The binder covered a mostly helical surface on the target, an MmyB-like transcription regulator ligand binding domain-containing protein from Microbacteriaceae. Hydrophobic and small polar side chains lay there among charged ones, with acidic residues in the adjoining loops. The binder was a 126-residue nanobody (VHH), numbered sequentially here, as is the target. All structures were modelled, and every statement about binding is a prediction from those models, not a measurement.

Target sequence: MHDDEHRRDQRADLREMLDSWEGIPAFLRDKHLDIVAANGLARALSPAFNEGVNLARFAFIDAAVDRDDPNYPRAAGHVAAMLRESLDLHHEDDPFRDIVGELSAKSRDFATAWAEERPADNSGSVPFVTPVGRMQLNFQQLIVPGGSGDVLMVFRPADHSAQVALTRLAEVAAGASEA

Starting nanobody: QVQLQESGGGLVMTGGSLRLSCAVSGRISRFLQMAWFRQAPGKEREFVSGMRVFQDKTYSADSVKDRFTISRDKTKNTVYLQMNSLKPEDTAVYYCAAFKGLNWDGYFYPSNVDYWGQGTQVTVSS

A model of the two together, with the target as the first chain:
Amino acid sequence: MHDDEHRRDQRADLREMLDSWEGIPAFLRDKHLDIVAANGLARALSPAFNEGVNLARFAFIDAAVDRDDPNYPRAAGHVAAMLRESLDLHHEDDPFRDIVGELSAKSRDFATAWAEERPADNSGSVPFVTPVGRMQLNFQQLIVPGGSGDVLMVFRPADHSAQVALTRLAEVAAGASEA
Amino acid sequence: QVQLQESGGGLVMTGGSLRLSCAVSGRISRFLQMAWFRQAPGKEREFVSGMRVFQDKTYSADSVKDRFTISRDKTKNTVYLQMNSLKPEDTAVYYCAAFKGLNWDGYFYPSNVDYWGQGTQVTVSS
Repeated sequence: MHDDEHRRDQRADLREMLDSWEGIPAFLRDKHLDIVAANGLARALSPAFNEGVNLARFAFIDAAVDRDDPNYPRAAGHVAAMLRESLDLHHEDDPFRDIVGELSAKSRDFATAWAEERPADNSGSVPFVTPVGRMQLNFQQLIVPGGSGDVLMVFRPADHSAQVALTRLAEVAAGASEA
Repeated sequence: QVQLQESGGGLVMTGGSLRLSCAVSGRISRFLQMAWFRQAPGKEREFVSGMRVFQDKTYSADSVKDRFTISRDKTKNTVYLQMNSLKPEDTAVYYCAAFKGLNWDGYFYPSNVDYWGQGTQVTVSS
């Protein structure tokens, strides 16, 4: 029995499910916070959600992030908490060492957030700045069964204004794909 | 609550060697730094050797440089202090210390220690 084959099959099924959702931004991340699948609407929300991006590296060292934004410390704290929770559940391996070692060496914000030991929140509210404007989305983390460490992140609008903006974003993303 | 349990202390002759162990009851990955301190009778607790847990970077006090080596087993929640070429001046109680955060200057301040072990006695005889 090969756990890698089962995980690949499970990820393929989840990718199809994500791609079938038209108004719900969603992505799948692994235990190291690498994005392994994302639907078009999630990719339109943020470059952080493109496949192959590591959420923690994006949050703490990527040059595109505005760390003077008043919302940054809370968002960064959520990411550090997700990484810590995953490390607690799945034991230390070389990728965990590489990412925590790199982030703690390069980011004072990461070292501070790590030392605070905030619990990971399975749900919360996050503002996004997108090409169609600002929107507030509520997220939910859903643990994929089977012990892989994969987590499905799902977003929903926090209010009517966010729903309108998401619909517009979906239209823009679909038009860009067709061009 | 995290507990640190030292072991491996004892009596050793000048020039001898000892290896101290510090078992962490929780996960060592909670901490960005680990260190050993020591306290001789009538003296203040002093830094001996320290490491950044997720980087292969270590630090030692000048008095033990080249003689003592801190390390950890990546598969266990354990930190070690290998003590070679021991001298009577090394006689002290040795304490394991854990830090949730970093000191960016690379120095290990006792005031920043989040958890201390109970200590293990090392006695170096002539």

At the start, CDR1 met the target's Leu87, Asp88, Trp114 and Glu117, among others, while CDR2 covered target residues from Leu87 to Ser104 and CDR3 those from Ser104 to Glu117. In the framework, binder Arg72 formed a salt bridge with target Glu92. Each step changed the parent, meaning the best design up to that point.

## Step 1: L102F

Binder Leu102, in CDR3, rested against target Ser104. The binder was changed by L102F, and predicted binding was impaired. Phenylalanine touched the same serine and gained nothing, so a large ring may have been a poor match for this small polar partner. The parent was kept.

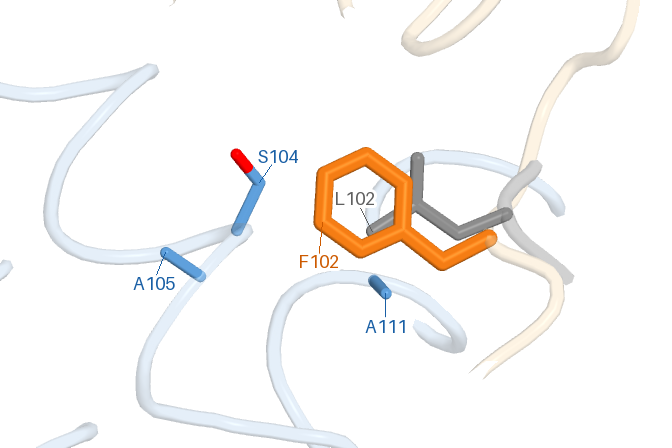
L102F near target Ser104, Ala105 and Ala111, with the old side chain gray, the new one orange and target residues blue. Here and below, any dashes link polar atoms that lie close in one sampled model; the text counts only contacts that most of the models share.

## Step 2: G101A

Binder Gly101, in CDR3, only grazed target Ala115. The predicted effect of G101A was weaker binding. Alanine made the same faint contact, leaving the loss unexplained, although the loop may need the backbone freedom of glycine. The change was dropped.

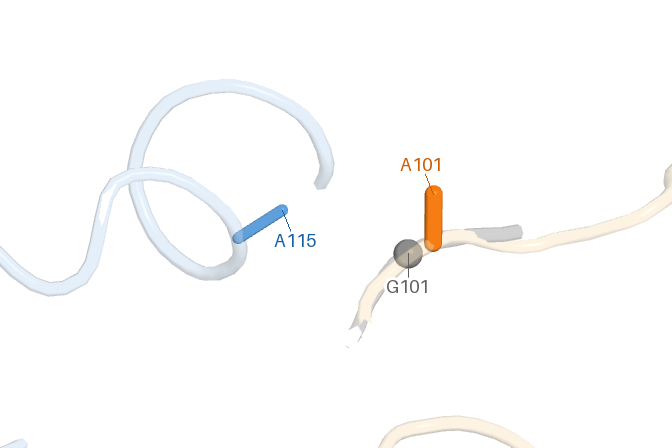
G101A beside target Ala115.

## Step 3: S29T

Binder Ser29, in CDR1, lay against target Leu87. The models predicted that S29T strengthened binding. Threonine kept that contact, and its backbone formed a hydrogen bond with target Trp114. The added methyl group may have suited the neighbouring leucine or steadied the loop. This variant became the parent.

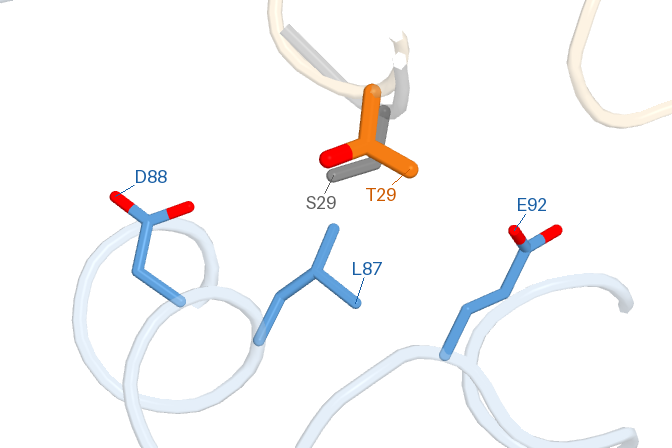
S29T with target Leu87, Asp88 and Glu92.

## Step 4: L102Q and W104S

In CDR3, binder Leu102 touched target Ser104, and binder Trp104 lay across target Ala105, Ser107 and Arg108. Binding was evaluated for L102Q with W104S, a pair predicted to help it.

Gln102 stayed against target Ser104 and hydrogen-bonded to its backbone, while the binder's new Ser104 only brushed target Arg108. Binder Gln55 regained a hydrogen bond to target Ser104 seen in the starting design, and binder Thr29 lost its bond to target Trp114. Polar partners may have suited the target's serine, but neither change was tested alone, so neither could be credited. Both were carried forward.

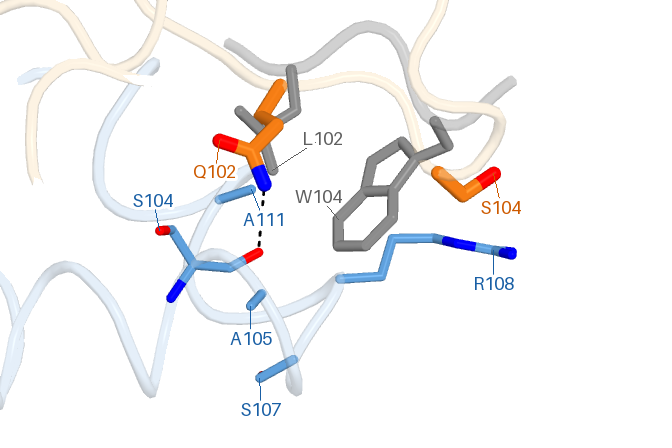
W104S and L102Q facing target Ser104, Ala105, Ser107, Arg108 and Ala111.

## Step 5: F31L

Binder Phe31, in CDR1, had only marginal contact with target Trp114. Predicted engagement of the target by the F31L variant waned. Leucine was just as marginal, but binder Arg30 now formed a salt bridge with target Asp88 and sat near the like-charged target Arg84. That shift suggested that the phenylalanine helped to shape CDR1, and it was retained.

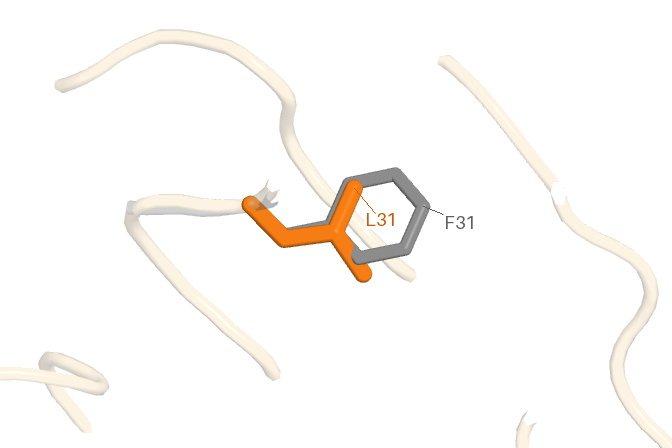
F31L, with no target residue close enough to be drawn.

## Step 6: K100R

Binder Lys100, in CDR3, lay against target Ala115 and Glu117 and formed a salt bridge with the latter. For K100R, predicted binding was essentially flat. Arginine preserved these contacts and added a hydrogen bond to the backbone of target Ala115, with no evident benefit. The shared positive charge was probably what mattered. The parent kept its lysine.

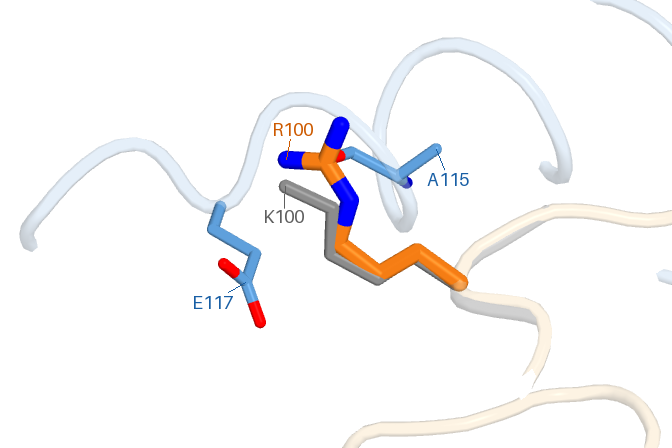
K100R beside target Ala115 and Glu117.

## Step 7: T29N and K100Y

In the parent, binder Thr29 touched target Leu87 and Glu92, and binder Lys100 paired with target Glu117. T29N and K100Y were introduced together, and the models predicted impaired binding.

Asn29 stayed on target Leu87 and hydrogen-bonded to target Glu92. Tyr100 still lay against target Ala115 and Glu117, but without a salt bridge. Binder Arg30 paired with target Asp88 and pressed against the positive target Arg84. The lost charge pair and the repulsion were plausible causes, though the changes could not be separated. Neither was kept.

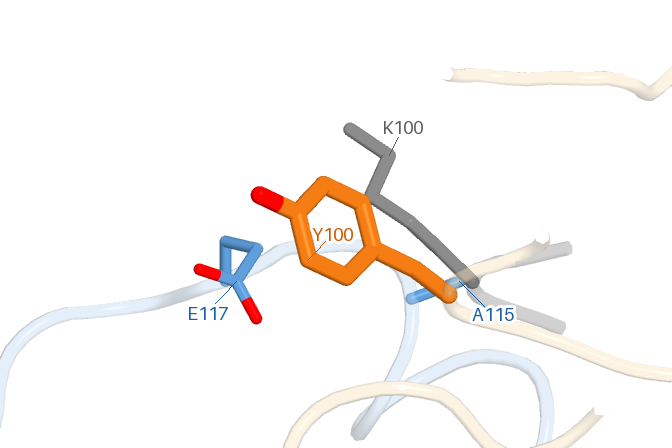
K100Y beside target Ala115 and Glu117.

## Step 8: R30I and S104A

Binder Arg30, in CDR1, made a salt bridge with target Glu117 and a backbone hydrogen bond with target Trp114, whereas binder Ser104 just reached target Arg108. The expected effect of R30I with S104A was much weaker binding.

Ile30 only skimmed target Arg84, Trp114 and Glu117, and Ala104 had no stable contact. Binder Thr29 gained a backbone hydrogen bond to target Trp114 but left target Glu92, and binder Gln55 lost its bond to target Ser104. Removing the arginine's charge seemed the likelier cause, although no variant isolated it. Both changes were discarded.

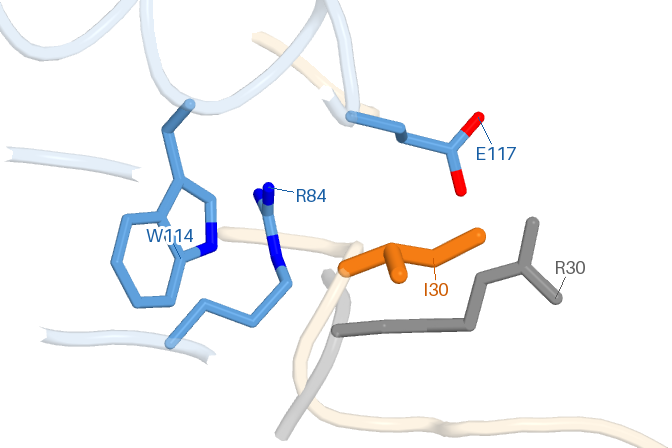
R30I with target Arg84, Trp114 and Glu117.

## Step 9: F54T

Binder Phe54, in CDR2, sat against target Leu87, Arg97 and Val100. The models predicted that F54T weakened binding greatly. The variant could not be placed reliably on the target, so no new contacts could be assigned. Threonine was probably too small and polar to cover the leucine, the valine and the aliphatic stem of the arginine. The parent stood.

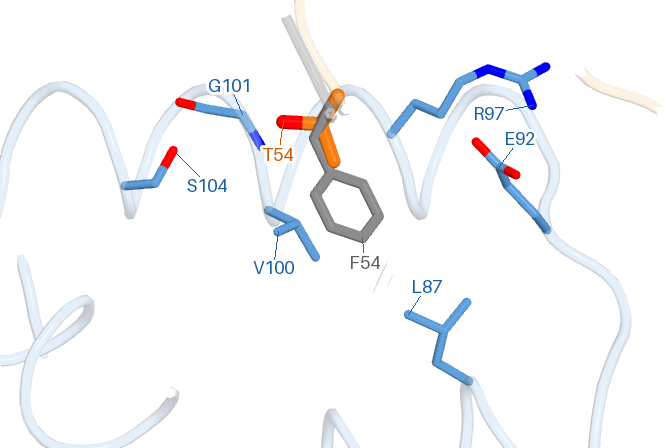
F54T among target Leu87, Glu92, Arg97, Val100, Gly101 and Ser104.

## Step 10: L32M

Binder Leu32, in CDR1, nestled against target Ser104, Ala111 and Trp114. Binding was evaluated for L32M, which was predicted to hurt it badly. Methionine kept target Ser104 and Trp114 and reached Val100 and Phe110, but left Ala111. Binder Gln102 also lost its packing against target Ser104. The site apparently needed leucine's compact, branched shape as well as its hydrophobicity. The change was rejected.

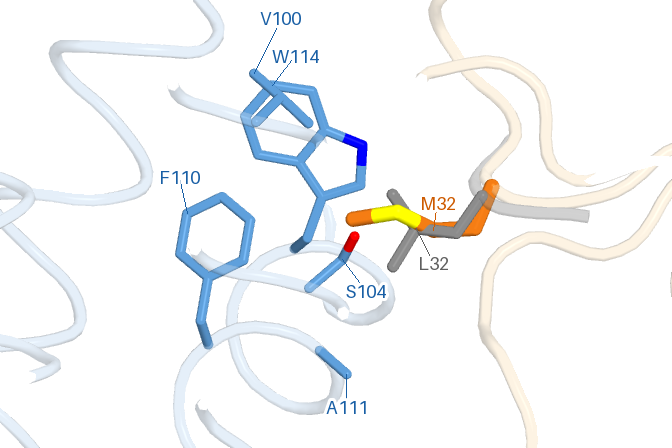
L32M among target Val100, Ser104, Phe110, Ala111 and Trp114.

## Step 11: L32D

The same binder leucine, lying against target Ser104, Ala111 and Trp114, was next replaced by aspartate. Predicted engagement by the L32D variant waned sharply, and the models gave no dependable binding arrangement. Burying a carboxylate in this largely nonpolar site would probably cost hydration with little in return. Leucine was retained.

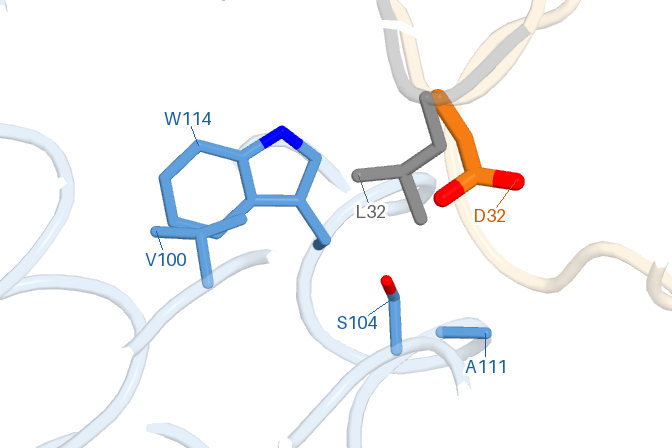
L32D laid onto the parent's pose, near target Val100, Ser104, Ala111 and Trp114.

## Step 12: F54W

Binder Phe54, which covered target Leu87, Arg97 and Val100, was exchanged for a larger aromatic residue. For F54W, predicted binding was down. Tryptophan held the original contacts and extended to target Glu92 and Phe96, so lost contact was not the explanation. The bulkier ring may have fitted less comfortably. The parent was unchanged.

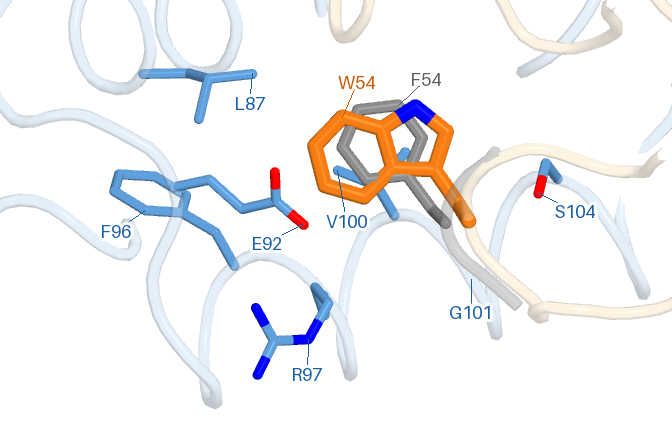
F54W with target Leu87, Glu92, Phe96, Arg97 and Val100.

## Step 13: R27S and L32W

In CDR1, binder Arg27 lightly touched target Leu87, Asp88 and His91, while binder Leu32 sat against target Ser104, Ala111 and Trp114. The binder was changed by R27S and L32W, and severe impairment of binding was predicted. The position of the variant on the target was uncertain. Crowding by tryptophan would fit the sensitivity of position 32 in earlier steps, but a cost from losing the arginine could not be excluded. Neither change was adopted.

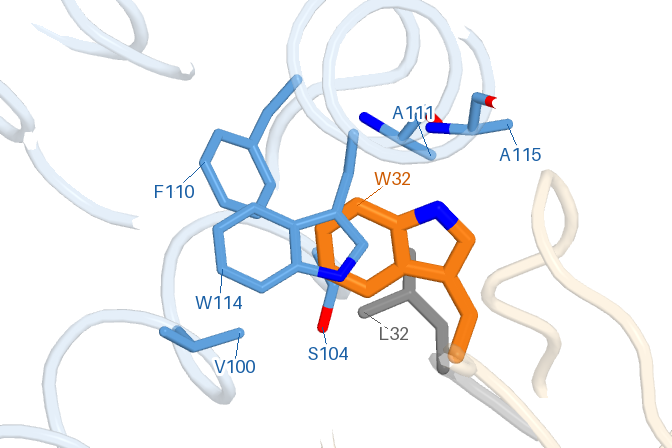
L32W laid onto the parent's pose, near target Val100, Ser104, Phe110, Ala111 and Trp114.

## Step 14: F54L

Binder Phe54 spanned target Leu87, Arg97 and Val100, and F54L replaced its ring with an aliphatic group. The computed effect was far weaker binding. Leucine touched target Glu92, Arg97 and Val100 but not Leu87. Binder Thr29 lost contact with target Glu92, and binder Leu32 and Gln55 both lost their interactions with target Ser104. These wider losses suggested that the phenyl ring helped to seat the whole nanobody, and it was kept.

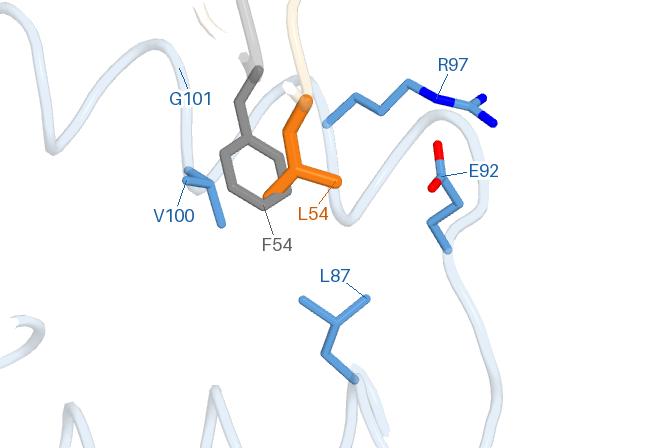
F54L with target Leu87, Glu92, Arg97 and Val100.

## Step 15: T29Y

Binder Thr29 rested against target Leu87 and Glu92. The models predicted that T29Y weakened binding. Tyrosine contacted target Leu87 and Asp88, hydrogen-bonded to the aspartate and made a backbone hydrogen bond to target Trp114. Binder Gln55 reached target Ala105, but binder Arg30 lost its own bond to target Trp114, and binder Phe54 came away from target Leu87. The large ring probably gained its contacts at its neighbours' expense. Threonine stayed.

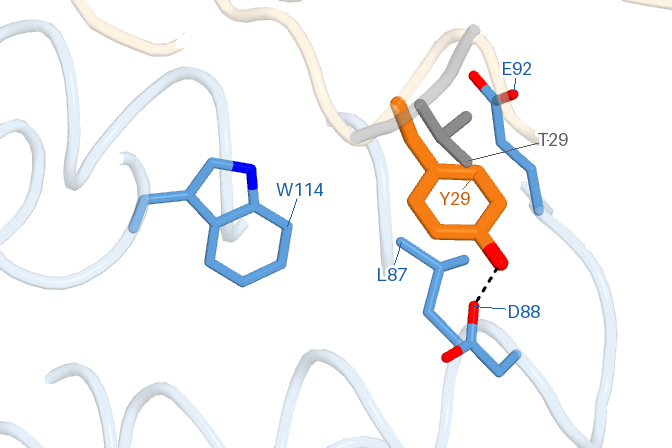
T29Y with target Leu87, Asp88, Glu92 and Trp114.

## Step 16: F54D

Binder Phe54 lay against target Leu87, Val100 and the positively charged Arg97. Binding was evaluated for F54D, which was predicted to hurt it severely. No trustworthy placement emerged. Any attraction to the arginine apparently could not make up for leaving the hydrophobic patch uncovered. The change was not kept.

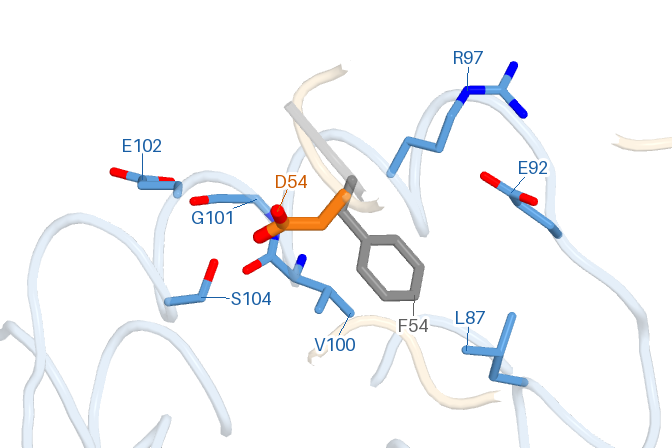
F54D laid onto the parent's pose, near target Leu87, Glu92, Arg97, Val100 and Glu102.

## The resulting design

The best design was the one from step 4, carrying S29T, L102Q and W104S. Its interface was modelled with confidence, and its predicted binding was far better than that of the starting nanobody.

Final nanobody: QVQLQESGGGLVMTGGSLRLSCAVSGRITRFLQMAWFRQAPGKEREFVSGMRVFQDKTYSADSVKDRFTISRDKTKNTVYLQMNSLKPEDTAVYYCAAFKGQNSDGYFYPSNVDYWGQGTQVTVSS

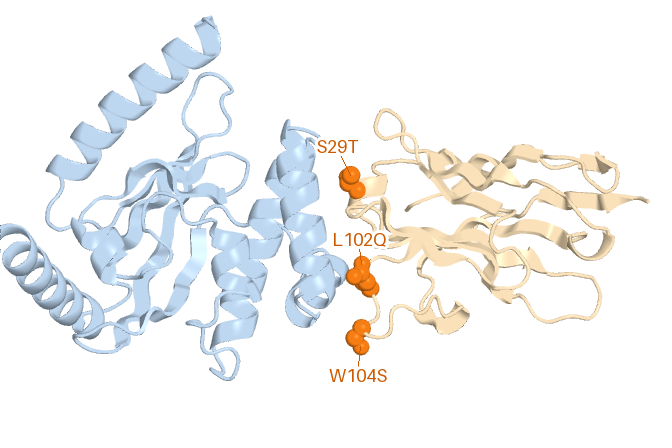
The whole final complex, with the target pale blue, the binder pale orange and the side chains that differ from the start as orange spheres.

## What the predictions favored

The predictions favored closely fitted hydrophobic anchors: phenylalanine at binder position 54, against target Leu87, Arg97 and Val100, and leucine at binder position 32, against target Ser104, Ala111 and Trp114. Every replacement tried at either position fared worse, even those that reached more of the target.

Around these anchors, they favored positive charge facing target Glu117, from binder Arg30 and either lysine or arginine at binder position 100, although those charges were removed only alongside other changes. Threonine suited binder position 29, beside target Leu87. Near target Ser104, polar Gln102 combined with a small Ser104 on the binder was preferred to leucine and tryptophan. Binder Phe31 and Gly101 were best left alone despite their slight contact.

The changes to avoid, by these predictions, were small, charged or differently shaped residues at the anchors, aromatic bulk at binder positions 29 and 102, and extra hydrogen bonds gained by displacing neighbouring contacts.